# Antibody substitutions against a RelE/ParE family toxin

An isoleucine sits just past a glycine turn between two helices of the target, a bacterial RelE/ParE family toxin from a type II toxin-antitoxin system. In the starting antibody Fv, aromatic side chains gather around it. Everything said here about structures and binding comes from computed predictions, not measurements.

Target sequence: MKLVIVPPALAELQDAADHYALQGGIKLGADFVAEFERVANLLLTIPQLGSPAHGARRYFMSKFPYCVIYQVIPDEVRILAVAHQRRRPGYWRGRNTKI

Starting Fv: VH: DVQLQESGPSLVKPSQTLSLTCSVTGDSSTINWWSWIRKFPGNRLEYMGFVLSNGTTLYNPSLKSRISITRDTSKNQYYLDLNSVTTEDTATYYCANWLLPYWGQGTLVTVSA VL: DIVLTQSPATLSVTPGNSVSLSCRASQSVGKRLHWYQQKSHESPRLLIKYATTRFSGIPSRFSGSGSGTDFTLSINSVETEDFGMYFCQQFNSDHATFGGGTKLEIK

This is the structural model for those sequences.
Amino acid sequence: MKLVIVPPALAELQDAADHYALQGGIKLGADFVAEFERVANLLLTIPQLGSPAHGARRYFMSKFPYCVIYQVIPDEVRILAVAHQRRRPGYWRGRNTKI
Amino acid sequence: DVQLQESGPSLVKPSQTLSLTCSVTGDSSTINWWSWIRKFPGNRLEYMGFVLSNGTTLYNPSLKSRISITRDTSKNQYYLDLNSVTTEDTATYYCANWLLPYWGQGTLVTVSA
Amino acid sequence: DIVLTQSPATLSVTPGNSVSLSCRASQSVGKRLHWYQQKSHESPRLLIKYATTRFSGIPSRFSGSGSGTDFTLSINSVETEDFGMYFCQQFNSDHATFGGGTKLEIK
């Protein structure tokens, strides 16, 4: 089981990490990235853990107001979005890629 | 599959500017948080500065008056400029990414008259 | 600056034995401490992140413990490939700082 982060999701992860680093110093930005990594590893272990959301699955980050939007395909967890909770649900539709 | 390579002069005279390039190649699913770190003779490590994905820099306060970290995202290159060097700036200089398990290969820069 | 004091400066060990390396911070860093290994003529590599979490691909003989000010890197059954320098790094302050290192060498 491997992890793939689609380019729009990577950009969102980068933007969020930058935001927290500027807001609270490198420690806060690093904490955000570490929480994302913890969630990503959890989803690799238990891919069905998130709830259905607009053709994908959603899992909320416990320490930050973000959720991880992902799909499960054979041997892969694909991260479609790293979404602030205030973003419109389903804005990530169309990021699914066939493998 | 990501490679980091530092490049630049190996000898710089006192009072000049030390300028280095970090070239990043290969495929990466990583946060574009890039830093410069140096190792002095005697194995002491010093974190120099950090550039965020949006280009904003966070510098070591002890170097803030002399350091500039810049980038060219089209070339995937990151630059270090350290002004007004002295012999105490002699070190091996590394670039690194926050998420990658390893630093670049390192380049020794000697500051000598 | 947060000062990290690593001890011992040099640790001689026969392969197969276990060792513990100490890193002590001048003030609490919580768990915001990483451990790196640097072998001769190689780049540093990340071993342990956030004091206790082994990085992907790092052998299970490496483990980290501690929080606050006292941290330990343990190597169970040292192998010949483990000799080299070990550094701790904190990132709880406005900028990261490193310990002075511990040299692990063959006895």

HC and LC mark the binder's heavy and light chains, each numbered sequentially. HC Trp33, Phe50 and Trp98 surround that isoleucine, target Ile26. The HC also meets target Gln14 and Asp18 on the first helix, while the LC faces Lys27, Ala30, Asp31 and Glu37 on the second. Each trial is compared with the baseline, the best design up to that point.

## Trial 1: HC S53K

In the HC S53K variant, the binder's predicted hold on the target is weaker. In CDR-H2, Ser53 hydrogen-bonds to target Asp18 through both side chain and backbone. Lysine reaches target Asp15 for a salt bridge but gives up those bonds, and HC Asn54 loses its backbone bond to Asp18 too. The new charge pair apparently cannot repay that loss.

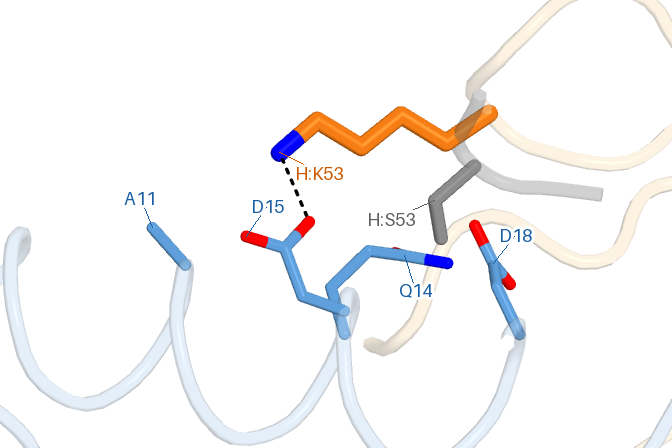
HC S53K near target Gln14, Asp15 and Asp18, with the old side chain gray, the new one orange and target residues blue. Only one of the repeated predictions is pictured each time, with dashes for its possible hydrogen bonds; the text follows the consensus of the predictions, so the two can differ.

## Trial 2: HC I31L and LC N92H

Relative to the baseline, HC I31L with LC N92H leaves the predicted association about the same. In CDR-H1, leucine covers target Leu13, Gln14 and Val33 as isoleucine does. In CDR-L3, histidine, like asparagine, only grazes target Lys27. Neither substitution is kept.

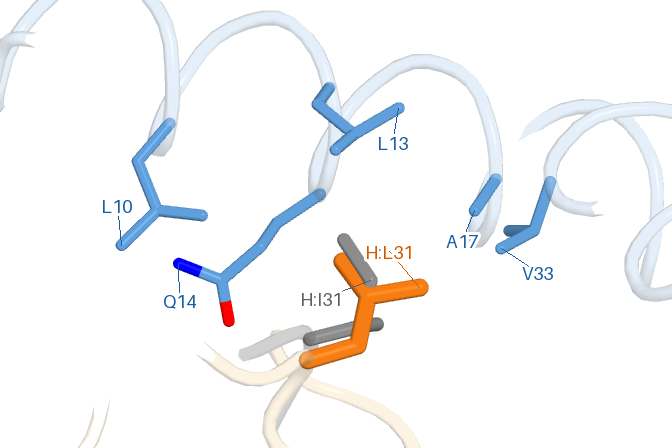
HC I31L beside target Leu13, Gln14 and Val33.

## Trial 3: HC L52H

The substitution is HC L52H, and the predicted hold is far looser. Leu52 in CDR-H2 lies against target Asp18, Ala21 and Leu22. The variant has no reliable binding pose, so its contacts cannot be read. A polar ring may be a poor match for this largely nonpolar patch.

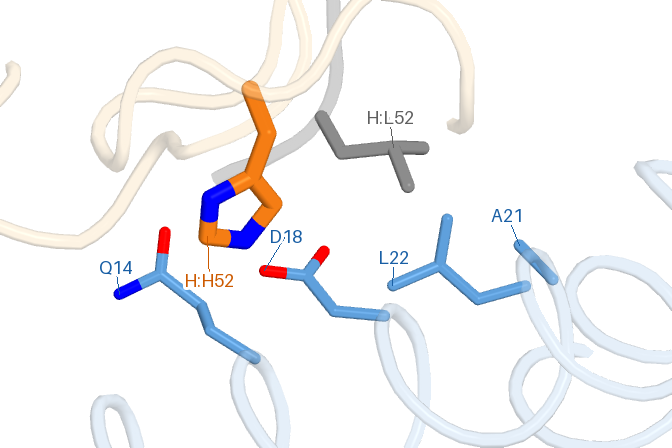
HC L52H laid onto the earlier design's pose, near target Asp18, Ala21 and Leu22.

## Trial 4: LC Y50T

With LC Y50T, the modelled hold is essentially unchanged. Tyr50 in CDR-L2 hydrogen-bonds to the backbone of target Ala30 and Asp31 and to the Asp31 side chain, and rests on Ala34. Threonine makes no lasting contact. LC Phe91 also leaves Ala30, while LC Asp94 gains target Ile26, which may compensate. The baseline keeps tyrosine.

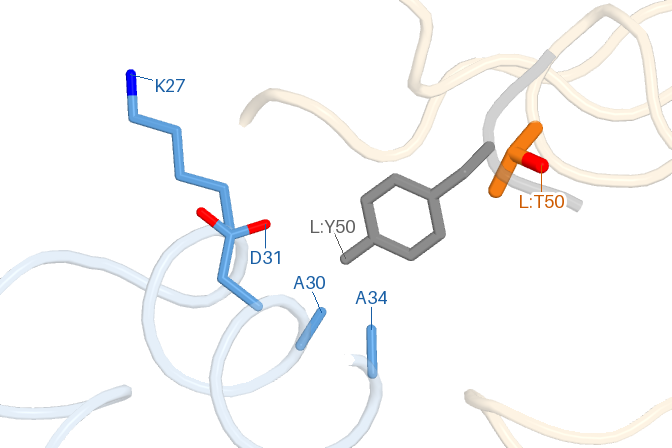
LC Y50T near target Ala30, Asp31 and Ala34.

## Trial 5: LC Y50F

LC Y50F is predicted to weaken the association relative to the baseline. Phenylalanine keeps the contact with target Ala34 but lacks the hydroxyl for hydrogen bonding. Since threonine loses those bonds without penalty, their loss cannot be the whole explanation. Perhaps a ring beside target Asp31 is costly unless it offers a polar partner.

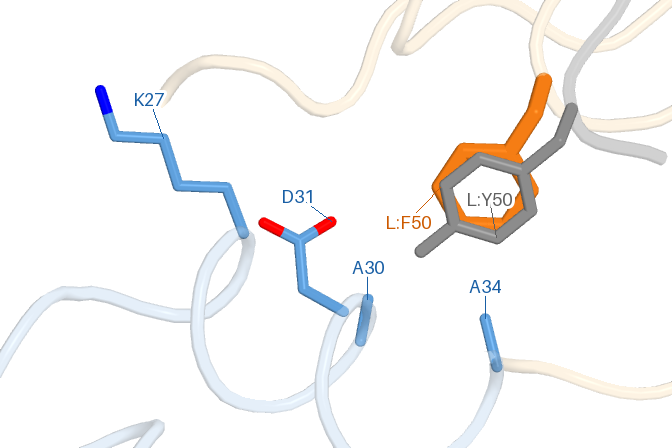
LC Y50F near target Ala30, Asp31 and Ala34.

## Trial 6: HC L52H and HC S53K

Combining HC L52H and HC S53K makes the predicted hold much looser. The baseline's packing on target Ala21 and Leu22 and its bonds to Asp18 give way to an uncertain pose. This resembles L52H alone, with no sign of rescue by lysine.

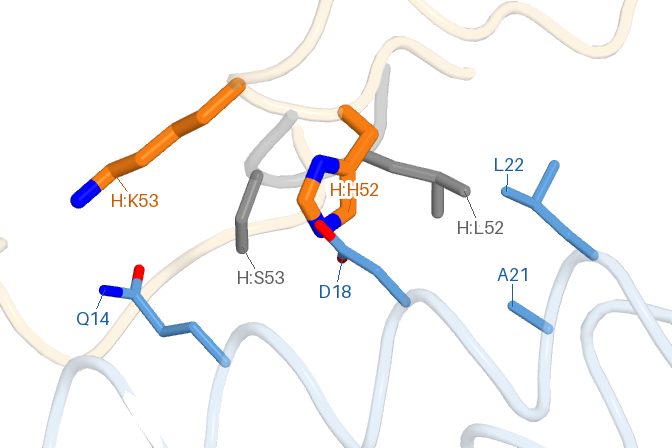
HC L52H and S53K laid onto the earlier design's pose, near target Gln14, Asp18, Ala21 and Leu22.

## Trial 7: LC F91D

In the LC F91D variant, the computed hold is far weaker. Phe91 in CDR-L3 covers target Ala30, whereas aspartate only brushes Ile26 and Lys27. LC Tyr50 also loses its bond to the backbone of target Asp31. A short, charged side chain probably leaves alanine's methyl group uncovered and is costly to shield from water.

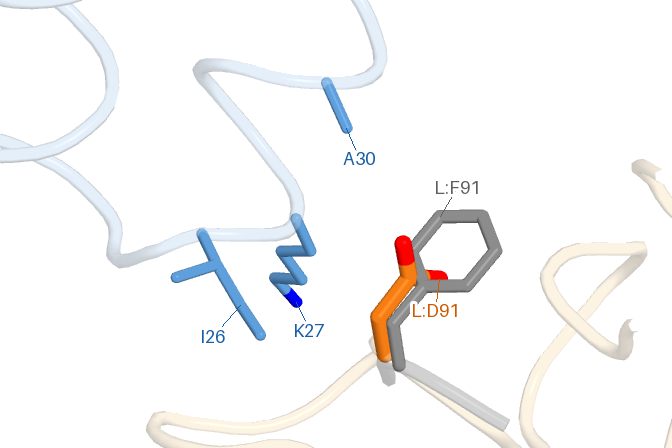
LC F91D near target Ile26, Lys27 and Ala30.

## Trial 8: HC W98Y

Relative to the baseline, HC W98Y strengthens the predicted association. Trp98 in CDR-H3 touches target Ile26 and Ala30, and tyrosine keeps only Ile26. HC Leu58 and LC Asp94 now reach Ile26, while HC Trp33 leaves it. The smaller ring may let the surrounding loops settle more favorably around the isoleucine. W98Y enters the baseline.

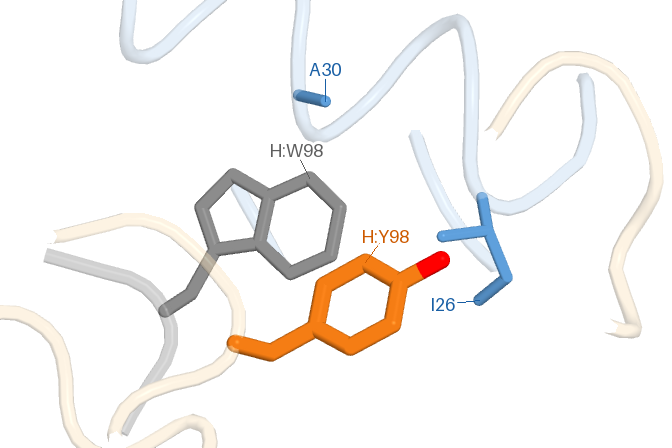
HC W98Y beside target Ile26 and Ala30.

## Trial 9: HC S53L

The substitution is HC S53L, and the expected hold is much looser. Leucine still touches target Gln14, but the backbone bond to Asp18 disappears. HC Leu52, Asn54 and Leu58 lose packing on target Ala21, Asp18 and Ile26, respectively. As with lysine, a larger side chain seems to unseat CDR-H2.

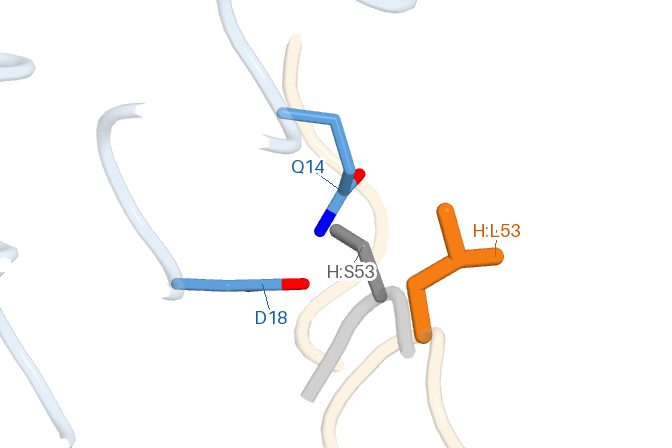
HC S53L beside target Gln14 and Asp18.

## Trial 10: HC I31L

With HC I31L alone, the binder's predicted hold is weaker. Both isomers touch target Leu13, Gln14 and Val33, so the contacts do not explain the drop. The neutral result in trial 2 involves both LC N92H and an earlier baseline, and either could account for the difference.

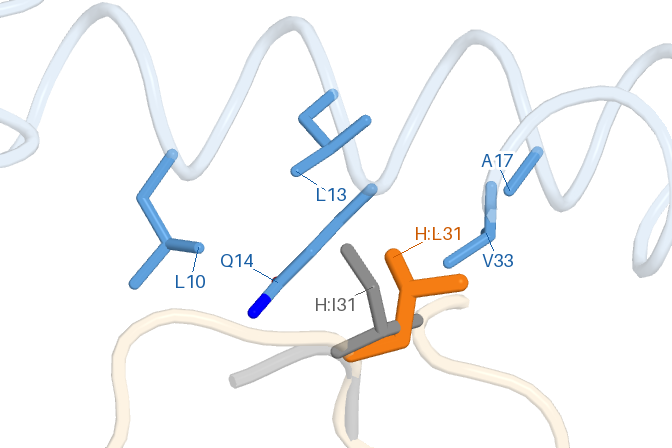
HC I31L near target Leu10, Leu13, Gln14, Ala17 and Val33.

## Trial 11: LC R32H

Against the baseline, LC R32H strengthens the modelled association. Arg32 in CDR-L1 forms a salt bridge with target Asp31 but brings positive charge close to Lys27. Histidine packs against both and hydrogen-bonds to Asp31. A mostly neutral ring plausibly suits these opposite charges better. Fit likely matters too, since earlier variants relieve the repulsion without gaining. R32H is carried forward.

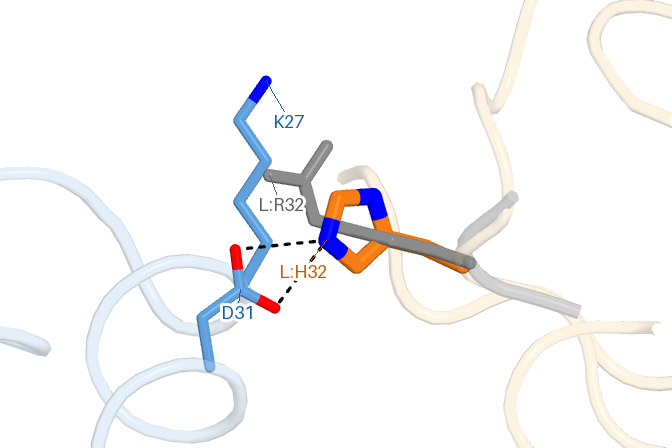
LC R32H beside target Lys27 and Asp31.

## Trial 12: HC L52F and LC F91H

Pairing HC L52F with LC F91H leaves the predicted hold far looser. Phe52 keeps leucine's contacts and adds target Ile26, and His91 still meets Ala30. However, HC Asn54 stops packing on target Asp18, while LC His32 and Tyr50 each lose a contact with Asp31. Both polar anchors appear disturbed, and the blame cannot be divided.

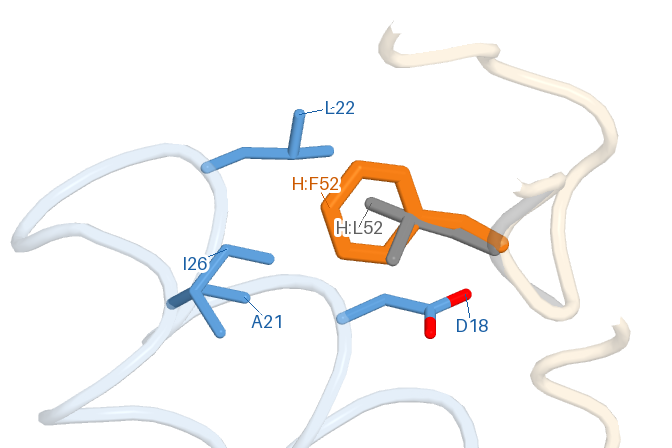
HC L52F near target Asp18, Ala21, Leu22 and Ile26.

## Trial 13: HC L52Y and LC D94S

In the variant with HC L52Y and LC D94S, the computed hold is weaker. Tyr52 retains target Ala21 and Leu22 but loses Asp18. Asp94 in CDR-L3 packs against target Ile26 and hydrogen-bonds to its backbone, whereas serine hardly reaches it. Either loss could be responsible.

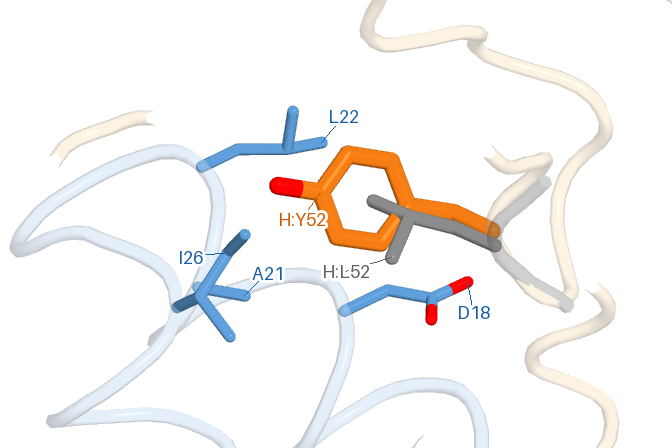
HC L52Y near target Asp18, Ala21, Leu22 and Ile26.

## Trial 14: HC S28I

Relative to the baseline, HC S28I makes little difference to the predicted association. Serine and isoleucine at this CDR-H1 position both only skim target Leu10, probably too distantly for added hydrophobic surface to count. Serine stays.

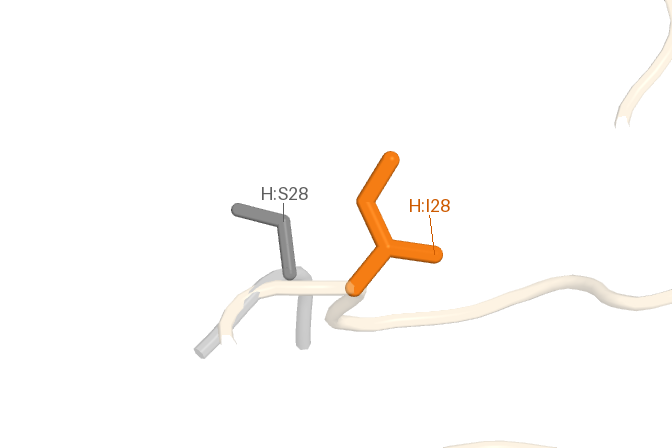
HC S28I, with no target residue close enough to be drawn.

## Trial 15: HC L52F and LC Y50E

The substitutions are HC L52F and LC Y50E, and the predicted hold is looser. Phe52 again adds target Ile26 while HC Asn54 loses its packing on Asp18. Glu50 trades tyrosine's hydrogen bonds for a negative charge near target Asp31, and LC His32 stops packing there. Repulsion is a plausible contributor, though it is not isolated.

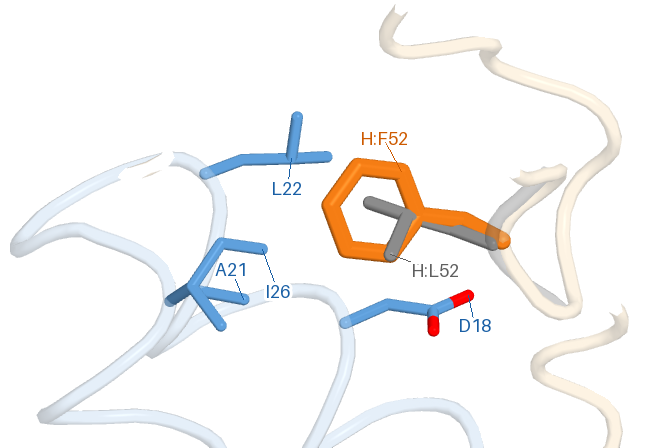
HC L52F beside target Asp18, Ala21, Leu22 and Ile26.

## Trial 16: HC T56G and LC H32N

With HC T56G and LC H32N, the modelled hold is far weaker. Glycine removes a marginal CDR-H2 contact with target Leu22. Asn32 only skirts target Lys27 and Asp31, losing histidine's packing and hydrogen bond, and LC Tyr50 loses its bonds to Ala30 and Asp31. The contacts point toward the LC, but glycine could also loosen its loop.

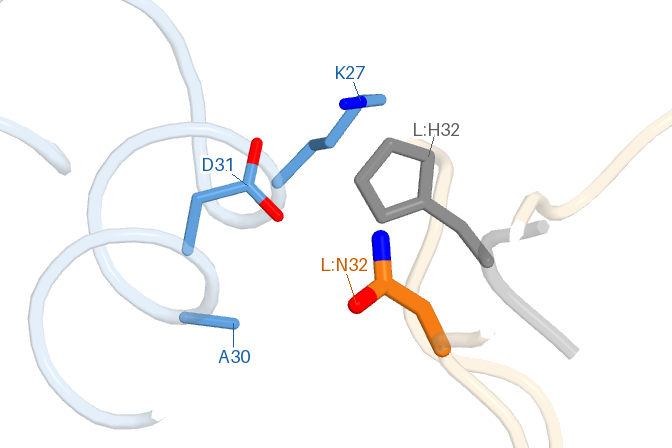
LC H32N near target Lys27, Ala30 and Asp31.

## Trial 17: HC F50L and HC L58Y

Together, HC F50L and HC L58Y strengthen the predicted association over the baseline. Both CDR-H2 positions touch target Ile26 before and after, and HC Trp33 returns to it. HC Asn32 gains hydrogen bonds to target Gln14 as HC Thr30 loses its own, and HC Leu52 leaves Ala21 and Leu22. Moving the aromatic ring may improve the fit around Ile26, though neither substitution can be credited alone. Both join the baseline.

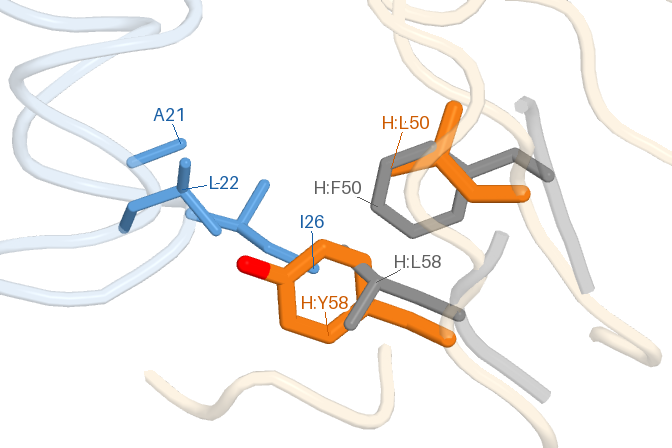
HC L58Y and F50L near target Ala21, Leu22 and Ile26.

## Trial 18: HC L50R and LC F91E

The substitutions are HC L50R and LC F91E, and the expected hold is far looser. Arg50 still touches target Ile26, but Glu91 abandons Ala30 and only grazes Ile26 and Lys27. HC Trp33 and Tyr98 lose Ile26, and HC Leu99 loses Ala30. Charge probably disrupts this nonpolar cluster, echoing LC F91D, although the two effects are not separated.

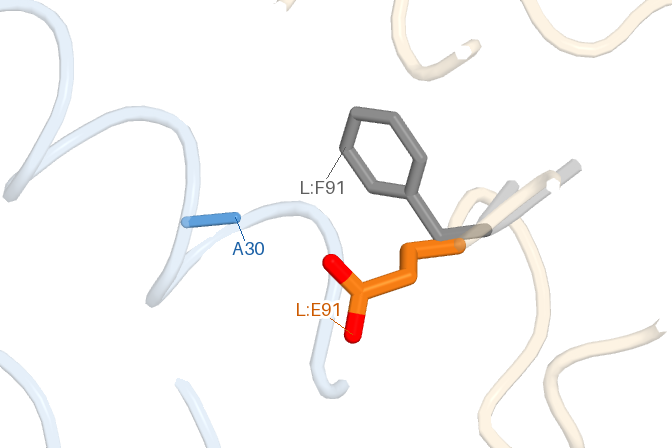
LC F91E near target Ala30.

## The resulting design

The best design comes from trial 17 and carries HC F50L, L58Y and W98Y with LC R32H. It is predicted to bind far better than the start, with a confidently modelled interface.

Final Fv: VH: DVQLQESGPSLVKPSQTLSLTCSVTGDSSTINWWSWIRKFPGNRLEYMGLVLSNGTTYYNPSLKSRISITRDTSKNQYYLDLNSVTTEDTATYYCANYLLPYWGQGTLVTVSA VL: DIVLTQSPATLSVTPGNSVSLSCRASQSVGKHLHWYQQKSHESPRLLIKYATTRFSGIPSRFSGSGSGTDFTLSINSVETEDFGMYFCQQFNSDHATFGGGTKLEIK

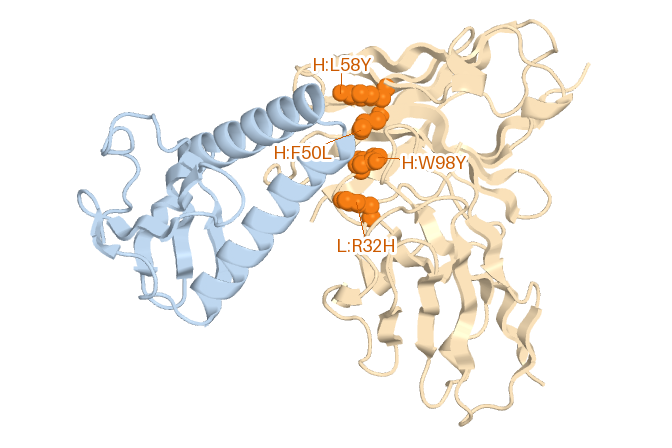
The whole final complex, with the target pale blue, the binder pale orange and side chains that differ from the start as orange spheres.

## What this target wants

The predictions favor a close hydrophobic and aromatic enclosure for target Ile26, formed by HC Trp33, Leu50, Tyr58 and Tyr98, with LC Asp94 bonding to its backbone. Target Ala30 suits nonpolar cover from LC Phe91 and HC Leu99. Along the first helix, the models prefer a small serine at HC 53, which with HC Trp33 and Asn54 engages target Asp18. They also favor leucine at HC 52 and isoleucine at HC 31.

Beside target Lys27 and Asp31, they favor histidine at LC 32, which both packs and hydrogen-bonds. LC 50 accepts tyrosine or, in the starting background, threonine, but phenylalanine fares worse. The salt bridge from LC Lys49 to target Glu37 persists, though no trial tests it.

The predictions argue against long side chains at HC 53, histidine at HC 52 and acids at LC 91. Less certainly, because the evidence comes from paired substitutions, they discourage other rings at HC 52, arginine at HC 50, asparagine at LC 32 and glutamate at LC 50. An added contact or salt bridge appears to be worth little if it unsettles the neighboring residues.